# A nanobody against a putative pterin-4-alpha-carbinolamine dehydratase

A tryptophan on a beta strand, beside a helix with a largely hydrophobic face, is the landmark of this site. The target is a putative pterin-4-alpha-carbinolamine dehydratase from Pseudomonadota.

Target sequence: MIHKLTSEERKTRLEGLPHWTAVPGRDAIQRSLRFADFNEAFGFMTRIAIKAQEMNHHPEWFNVYNRVDITLSTHDAHGLTERDILLAQFIDHVCAHTQPAA

Starting nanobody: QVQLVETGGGLVQPGGSLRLSCTASGFTLSDHFMNWVRQAPGKGLEWLSSINPNGGTTLYADSVKGRFTISRDNAKNTLYLQMNSLQPDDTAVYFCAKVDFPGYYPGKIYWGQGTQVTVSS

Predicted structure:
């Protein structure tokens, strides 16, 4: 069921995720976002939380005021899986429609 | 205990309007962002709108922007969704939701039972 991406799968799938960067020393990806204010950041986090609950797959994230830092990895697989890729794609879609500053 | 009860759904013709209500209990509504979410038959959950605690900031999904209006009456512990220009694609169960982000834990979502909206001629 949960399949850790091979090095080649990882390389290929991450080509479609140019806003995400690898986490040094860990099989994970991260994206840092800034919004106009806390209301926008909170609204963004709410949209992602609803999708994450539906997928039963949740990000590691940090929020202070207008900043949201997101790290994706699958704990049970000890690395990136298809679920991480799908959630990253959803996050990118939401960002394209909310236009965060960074 | 957090409880959310949605009402106001029903059958409406295309182009029609409905106003949904969500009555909250077990928490102080005025302290929280509140949300409307829907689930169409056989589909996943779709976030529609959020409103901040004092009502001064509202956010909408592109699919409903300009047609739906979220509002709140904190004195009545009630959340509203005014839905105008309804189309068959708006057919869904509509939920109000409270989403908490307790520290570094994943967000916790509280749902009501939902209210059915059906747009059909």
């Amino acid at each position: 069921m949960i399949h850790k991406l091979t090095s080649e799968e990882r390389k290929t799938r991450l080509e479609g995720l140019p806003h995400w960067t690898a986490v040094p020393g860990r099989d994970a990806i991260q994206r840092s976002l800034r919004f106009a204010d806390f209301n926008e950041a909170f609204g963004f986090m709410t949209r992602i939380a609803i999708k994450a609950q539906e997928m039963n797959h949740h990000p590691e994230w940090f929020n202070v005021y207008n900043r949201v830092d997101i790290t994706l990895s699958t704990h049970d697989a000890h690395g990136l899986t298809e679920r991480d890729i799908l959630l990253a794609q959803f996050i990118d879609h939401v960002c394209a429609h909310t236009q965060p500053a960074a | 205990q957090v409880q959310l009860v949605e009402t106001g759904g029903g059958l409406v013709q295309p182009g029609g309007s409905l106003r949904l209500s969500c009555t909250a209990s077990g928490f102080t509504l005025s302290d929280h962002f509140m949300n409307w979410v829907r689930q169409a038959p056989g589909k996943g959950l779709e976030w529609l709108s959020s409103i901040n605690p004092n009502g001064g900031t509202t956010l909408y999904a592109d699919s409903v922007k300009g047609r739906f209006t979220i509002s709140r009456d904190n004195a009545k512990n009630t959340l509203y969704l005014q839905m105008n220009s309804l189309q068959p694609d708006d057919t869904a169960v509509y939920f109000c939701a409270k989403v908490d982000f307790p520290g570094y834990y994943p967000g916790k979502i509280y749902w009501g039972q939902g209210t059915q909206v059906t747009v059909s001629s």

Numbering runs sequentially along each chain, with no antibody scheme, making that tryptophan Trp61. All structures and binding changes here are computed predictions, not measurements. Each mutant is built on and compared with the reference, meaning the best design so far.

## The helix face and its rim

Judged against the reference, Phe33 to Pro confers diminished predicted binding. In CDR1, Phe33 rests against the target's Phe38, Asn39 and Phe42. The mutant cannot be placed reliably, but proline probably gives up aromatic packing and may distort the backbone.

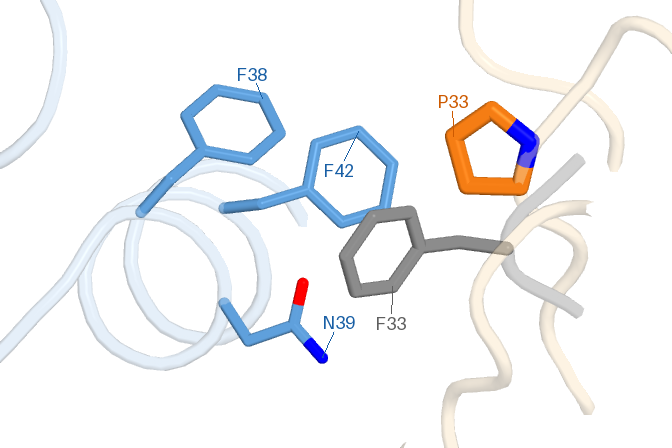
Phe33 to Pro by target Phe38, Asn39 and Phe42, with the old side chain gray, the new one orange and target residues blue. Each close-up shows one of several predicted models, with close polar atoms joined by dashes; a bond that most other predictions lack is treated as absent in the text.

If Phe33 to Trp and Phe101 to Asn are engineered in together, the target is expected to find the nanobody a looser partner. Phe101 in CDR3 lies among the target's Phe42, Met45, Thr46, Ala49 and Trp61. A small amide seems ill suited to that greasy patch, but the new pose is uncertain and either substitution could be responsible.

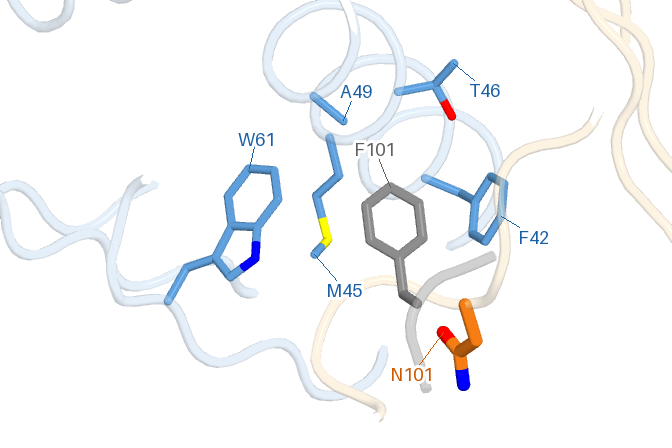
Phe101 to Asn, overlaid on the reference pose, with target Phe42, Met45 and Trp61.

Think of Phe33 to Ile as a predicted downgrade. No dependable pose emerges, but hydrophobicity alone appears insufficient beside the target's Phe38 and Phe42.

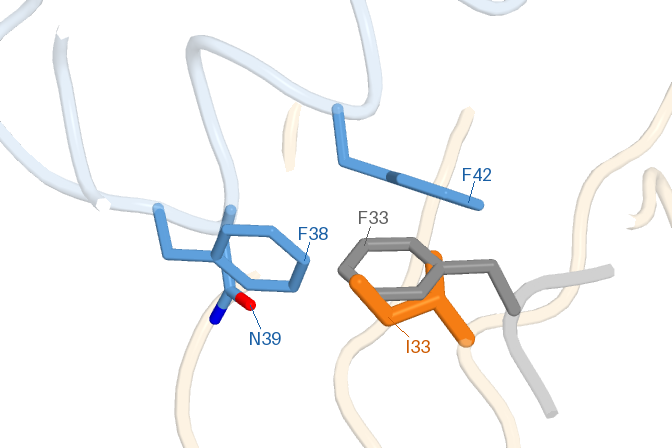
Phe33 to Ile by target Phe38, Asn39 and Phe42.

Against this target, Ile109 to Trp makes for a far worse binder in the model. Ile109 in CDR3 leans on the target's Ile50 and Gln53. An indole may be too bulky there, though its placement is unresolved.

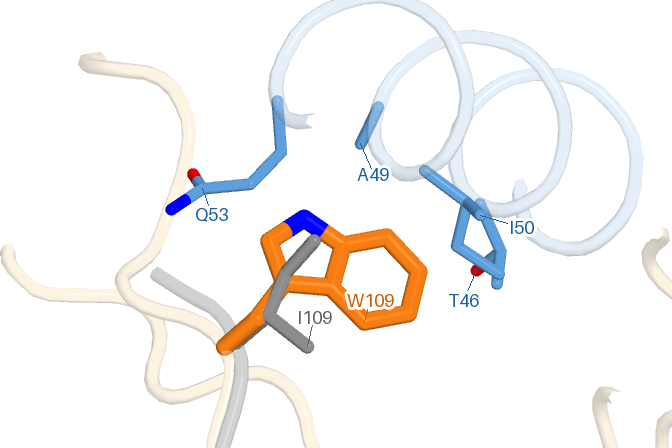
Ile109 to Trp, overlaid on the reference pose, with target Thr46, Ala49, Ile50 and Gln53.

Relative to the reference, Phe101 to Tyr weakens predicted binding. The only addition is a hydroxyl, which may be costly to bury near the target's Met45 and Trp61. There is no trustworthy pose to confirm that.

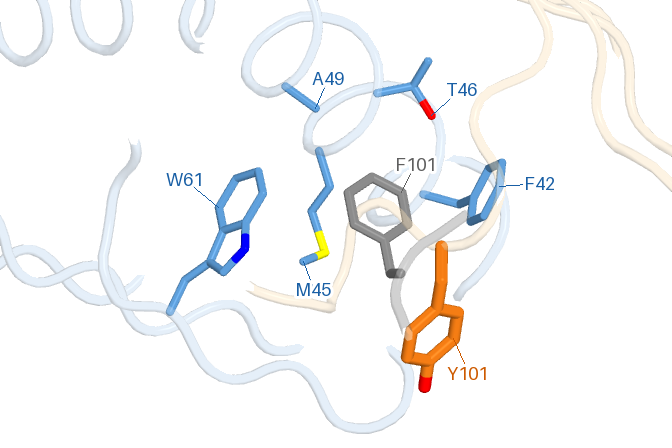
Phe101 to Tyr among target Phe42, Met45, Thr46, Ala49 and Trp61.

Introduce Leu59 to Arg with Tyr104 to Ile, and the prediction is a much looser partner. Leu59 in CDR2 only grazes the target's Asn39, Glu40 and Gly43, while Tyr104 in CDR3 brushes its Trp61 and Phe62. These light contacts do not explain so large a loss, and the new geometry is uncertain.

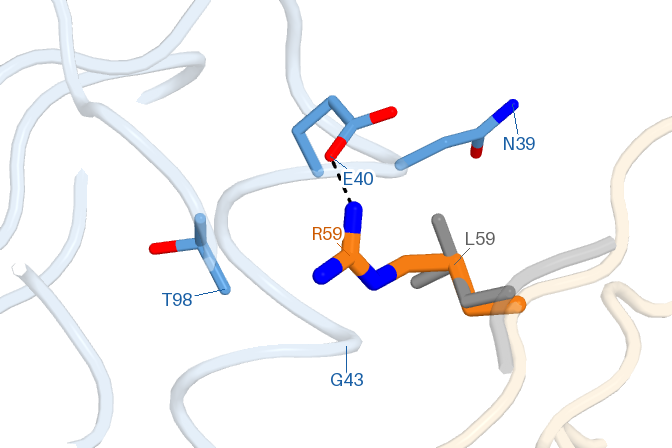
Leu59 to Arg by target Asn39, Glu40, Gly43 and Thr98.

Count Asn52 to Leu as a downgrade in modelled binding. This CDR2 residue sits against the target's Asn39. The mutant has no settled pose, but a polar amide plausibly suits that neighbor better than a hydrocarbon does.

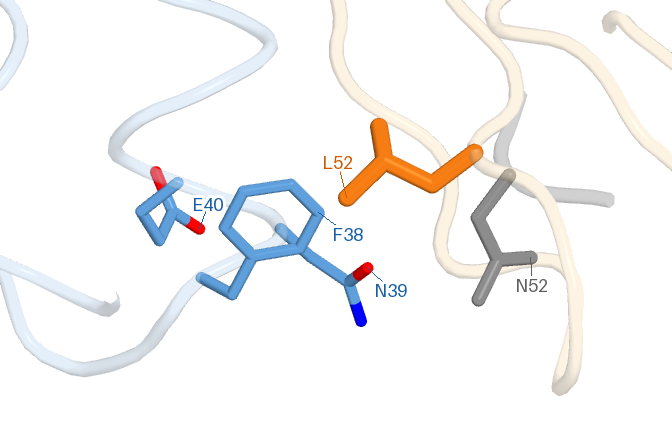
Asn52 to Leu, overlaid on the reference pose, with target Phe38, Asn39 and Glu40.

Pro106 to Thr makes for an essentially unchanged binder in the prediction. Proline in CDR3 rests on the target's His58, whereas threonine only skims it, suggesting that this contact contributes little. The starting design remains the reference.

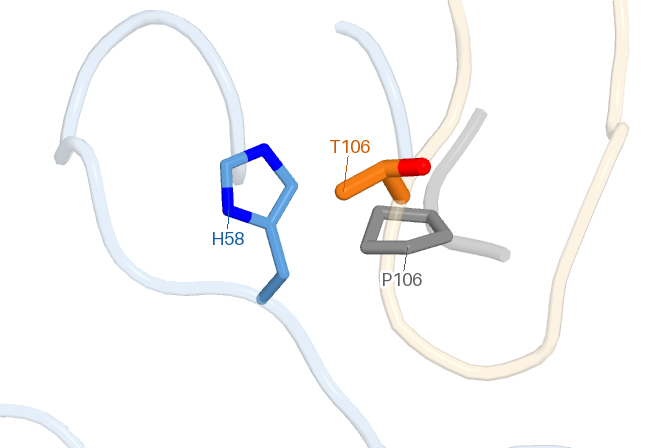
Pro106 to Thr beside target His58.

Judged against that reference, Phe33 to Trp, Leu59 to Val and Ile109 to Met together sharply diminish computed binding. They alter the partners of the target's Phe42, Gly43 and Ile50, potentially disturbing the fit along the helix. No reliable pose results, and the blame cannot be divided.

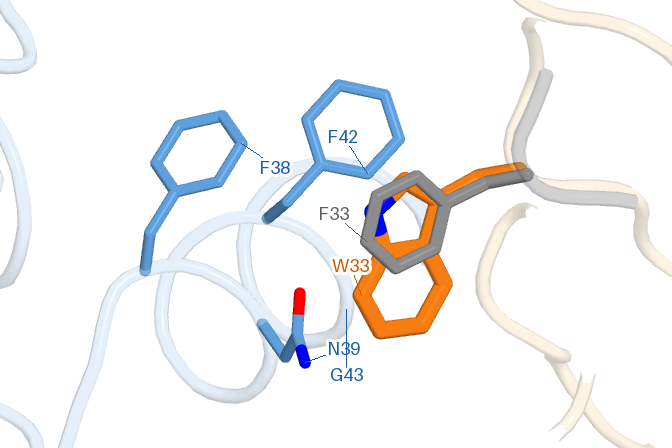
Phe33 to Trp by target Phe38, Asn39, Phe42 and Gly43.

With Phe33 to Glu and Asn52 to Tyr built in, the target is predicted to find a far looser partner. Both original residues meet the target's Asn39. The new arrangement is unclear, but a charge beside aromatic rings and extra bulk in CDR2 could each hurt.

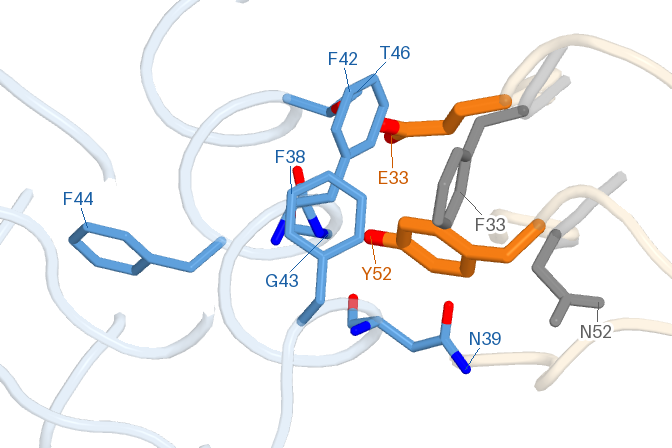
Phe33 to Glu and Asn52 to Tyr, overlaid on the reference pose, with target Phe38, Asn39 and Phe42.

Read Phe33 to Val as a predicted step down. Although the mutant's position is uncertain, it agrees with proline and isoleucine: smaller aliphatic groups seem unable to replace a flat ring against the target's Phe42.

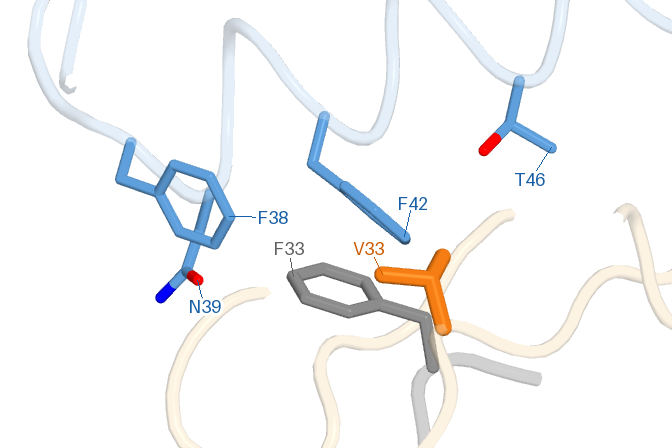
Phe33 to Val by target Phe38, Asn39, Phe42 and Thr46.

Phe33 to Glu with Tyr104 to Ser makes for a far worse modelled binder, with no convincing pose. It removes one ring from beside the target's Phe42 and another from the fringe of its Trp61. The former looks costlier, but this pair does not separate them.

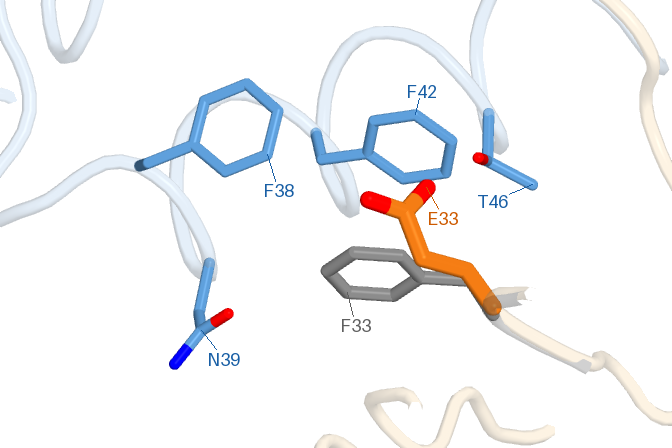
Phe33 to Glu, overlaid on the reference pose, with target Phe38, Asn39, Phe42 and Thr46.

## Between helix and strand

Compared with the reference, Tyr104 to Ser, Tyr105 to Ser and Gly107 to Trp together confer improved predicted binding. Gly107 has no stable target contact, whereas Trp107 nestles among the target's Ala49, Ala52, His58, Pro59 and Trp61 and hydrogen bonds to the Ala49 backbone. Neither serine engages the target consistently, and the binder's Pro106 leaves His58. The indole filling this space is the likeliest explanation, although it is not tested alone. All three substitutions carry forward.

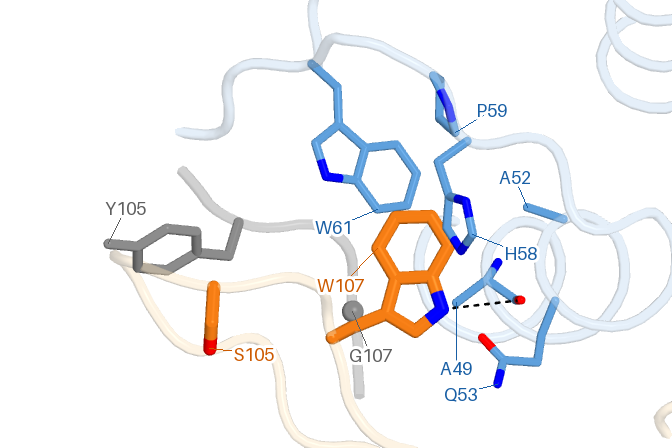
Gly107 to Trp and Tyr105 to Ser with target Ala49, Ala52, Gln53, His58, Pro59 and Trp61.

## Both ends of the helix

If Phe33 to His, Ser50 to Asn and Asn52 to Glu go into this new reference, expect a looser partner. His33 keeps the target's Phe42 and hydrogen bonds to its Asn39, but loses Phe38. In CDR2, positions 52 and 57 both lose their hydrogen bonds to Asn39, while position 50 trades a glancing contact with the target's Thr46 for others just as light. The new bond apparently does not repay the losses.

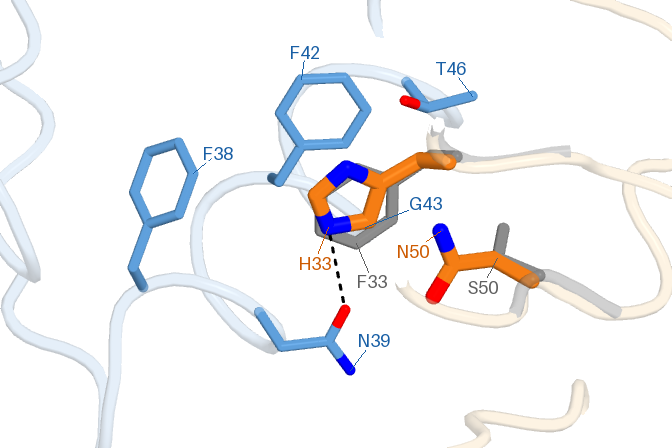
Phe33 to His and Ser50 to Asn by target Phe38, Asn39, Phe42, Gly43 and Thr46.

Think of His32 to Tyr, Phe33 to Met and Trp107 to Phe as a large predicted downgrade. Position 32 has no lasting target contact either way. Met33 retains only the target's Phe42, and Phe107 loses both Pro59 and the bond to Ala49, having no ring NH to donate. Framework Leu45 also slips off the target's Ile50. Losses at both ends probably add up.

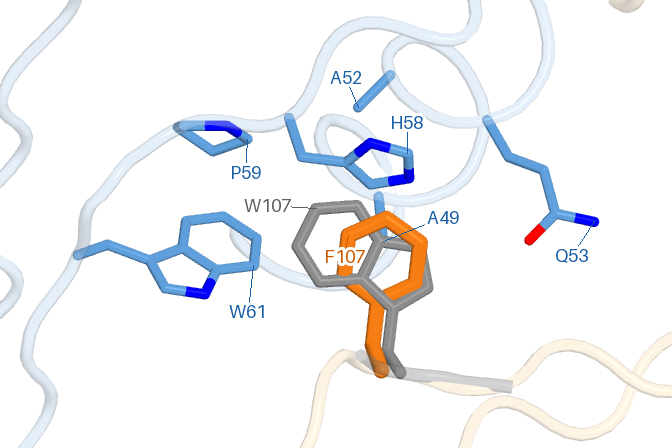
Trp107 to Phe among target Ala49, Ala52, Gln53, His58, Pro59 and Trp61.

Against the target, Leu29 to Phe with Thr57 to Phe makes for a better predicted binder. Position 57 exchanges its hydrogen bond to the target's Asn39 for a ring lying across Asn39 and Glu40. The binder's Leu59 settles onto the target's Gly43, while its Phe33 and Trp111 lose the target's Phe38 and Ile50, respectively. Broader CDR2 packing may outweigh those losses, though Phe29 in CDR1, without a persistent target contact, could help indirectly. Both substitutions join the reference.

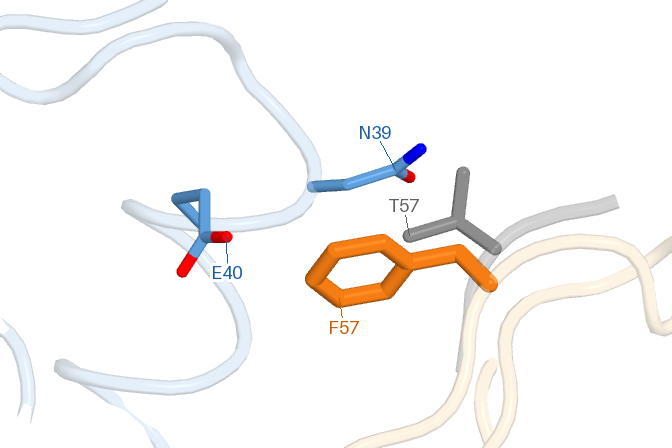
Thr57 to Phe beside target Asn39 and Glu40.

## The strand edge

Judged against this reference, Pro106 to Thr confers improved computed binding. Proline now has no regular target contact, and threonine merely brushes Trp61. However, the binder's Ser105 gains hydrogen bonding to the Trp61 backbone, including a main-chain pairing, and Trp107 switches its hydrogen bond from the target's Ala49 to Gln53.

Removing proline's constraint may let the loop align with the strand. The same substitution is neutral in the starting design, so the benefit probably depends on the remodelled loop around it. Thr106 is kept.

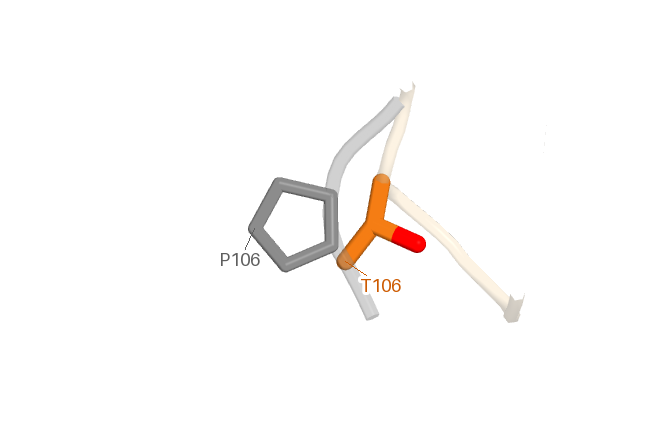
Pro106 to Thr, with no target residue close enough to be drawn.

Engineer in Phe33 to Leu and Ser105 to Asn, and the target is expected to find a much looser partner. Leu33 holds the target's Phe42 but loses Asn39. Asn105 meets the target's Glu60 and still bonds to the Trp61 backbone, but the main-chain pairing disappears. Trp107 leaves the target's Gln53 and bonds to Ala49 again, while the binder's Leu45 loses Ile50 and its Asn52 gains contact with Asn39. Either the missing ring or the lost pairing could drive the decline.

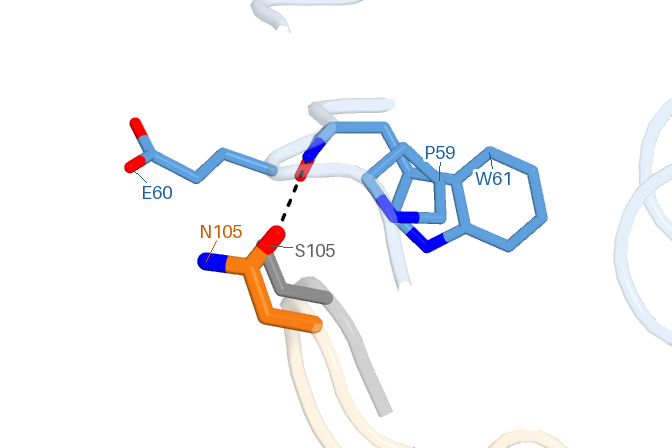
Ser105 to Asn beside target Pro59, Glu60 and Trp61.

## What this surface asks of a binder

The best design carries Leu29 to Phe, Thr57 to Phe, Tyr104 to Ser, Tyr105 to Ser, Pro106 to Thr and Gly107 to Trp. It is predicted to bind far better than the start, with a confidently modelled interface.

Final sequence: QVQLVETGGGLVQPGGSLRLSCTASGFTFSDHFMNWVRQAPGKGLEWLSSINPNGGFTLYADSVKGRFTISRDNAKNTLYLQMNSLQPDDTAVYFCAKVDFPGSSTWKIYWGQGTQVTVSS

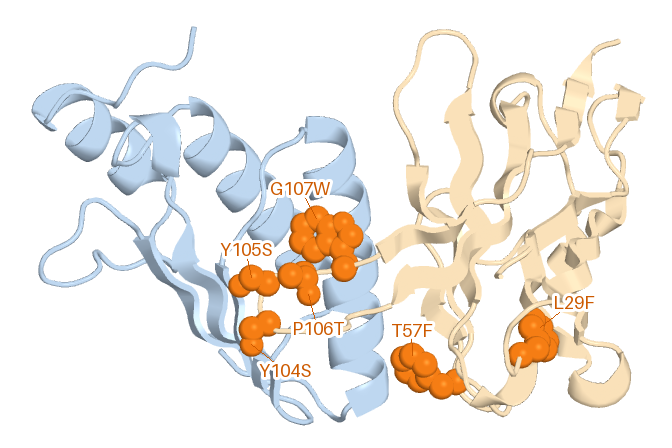
The whole final complex, with the target pale blue, the binder pale orange and side chains that differ from the start as orange spheres.

The predictions favor phenylalanine at binder positions 33 and 101, both against the target's Phe42, and tryptophan at 107 between the helix and Trp61. Beside that tryptophan, they favor Ser105 and Thr106, a loop sequence that pairs with the target's strand backbone. Near the target's Asn39, the preferred design combines a polar Asn52 with an aromatic Phe57. The binder's Leu59, Val99 and Ile109, with framework Leu45 and Trp47, supply hydrophobic cover along the helix, and the Leu45 backbone bonds to the target's Glu54.

The same predictions argue against aliphatic replacements at 33, added polarity at 101, leucine at 52 and tryptophan at 109. Extra bulk appears useful where there is open surface to cover, and risky where a side chain already fits closely.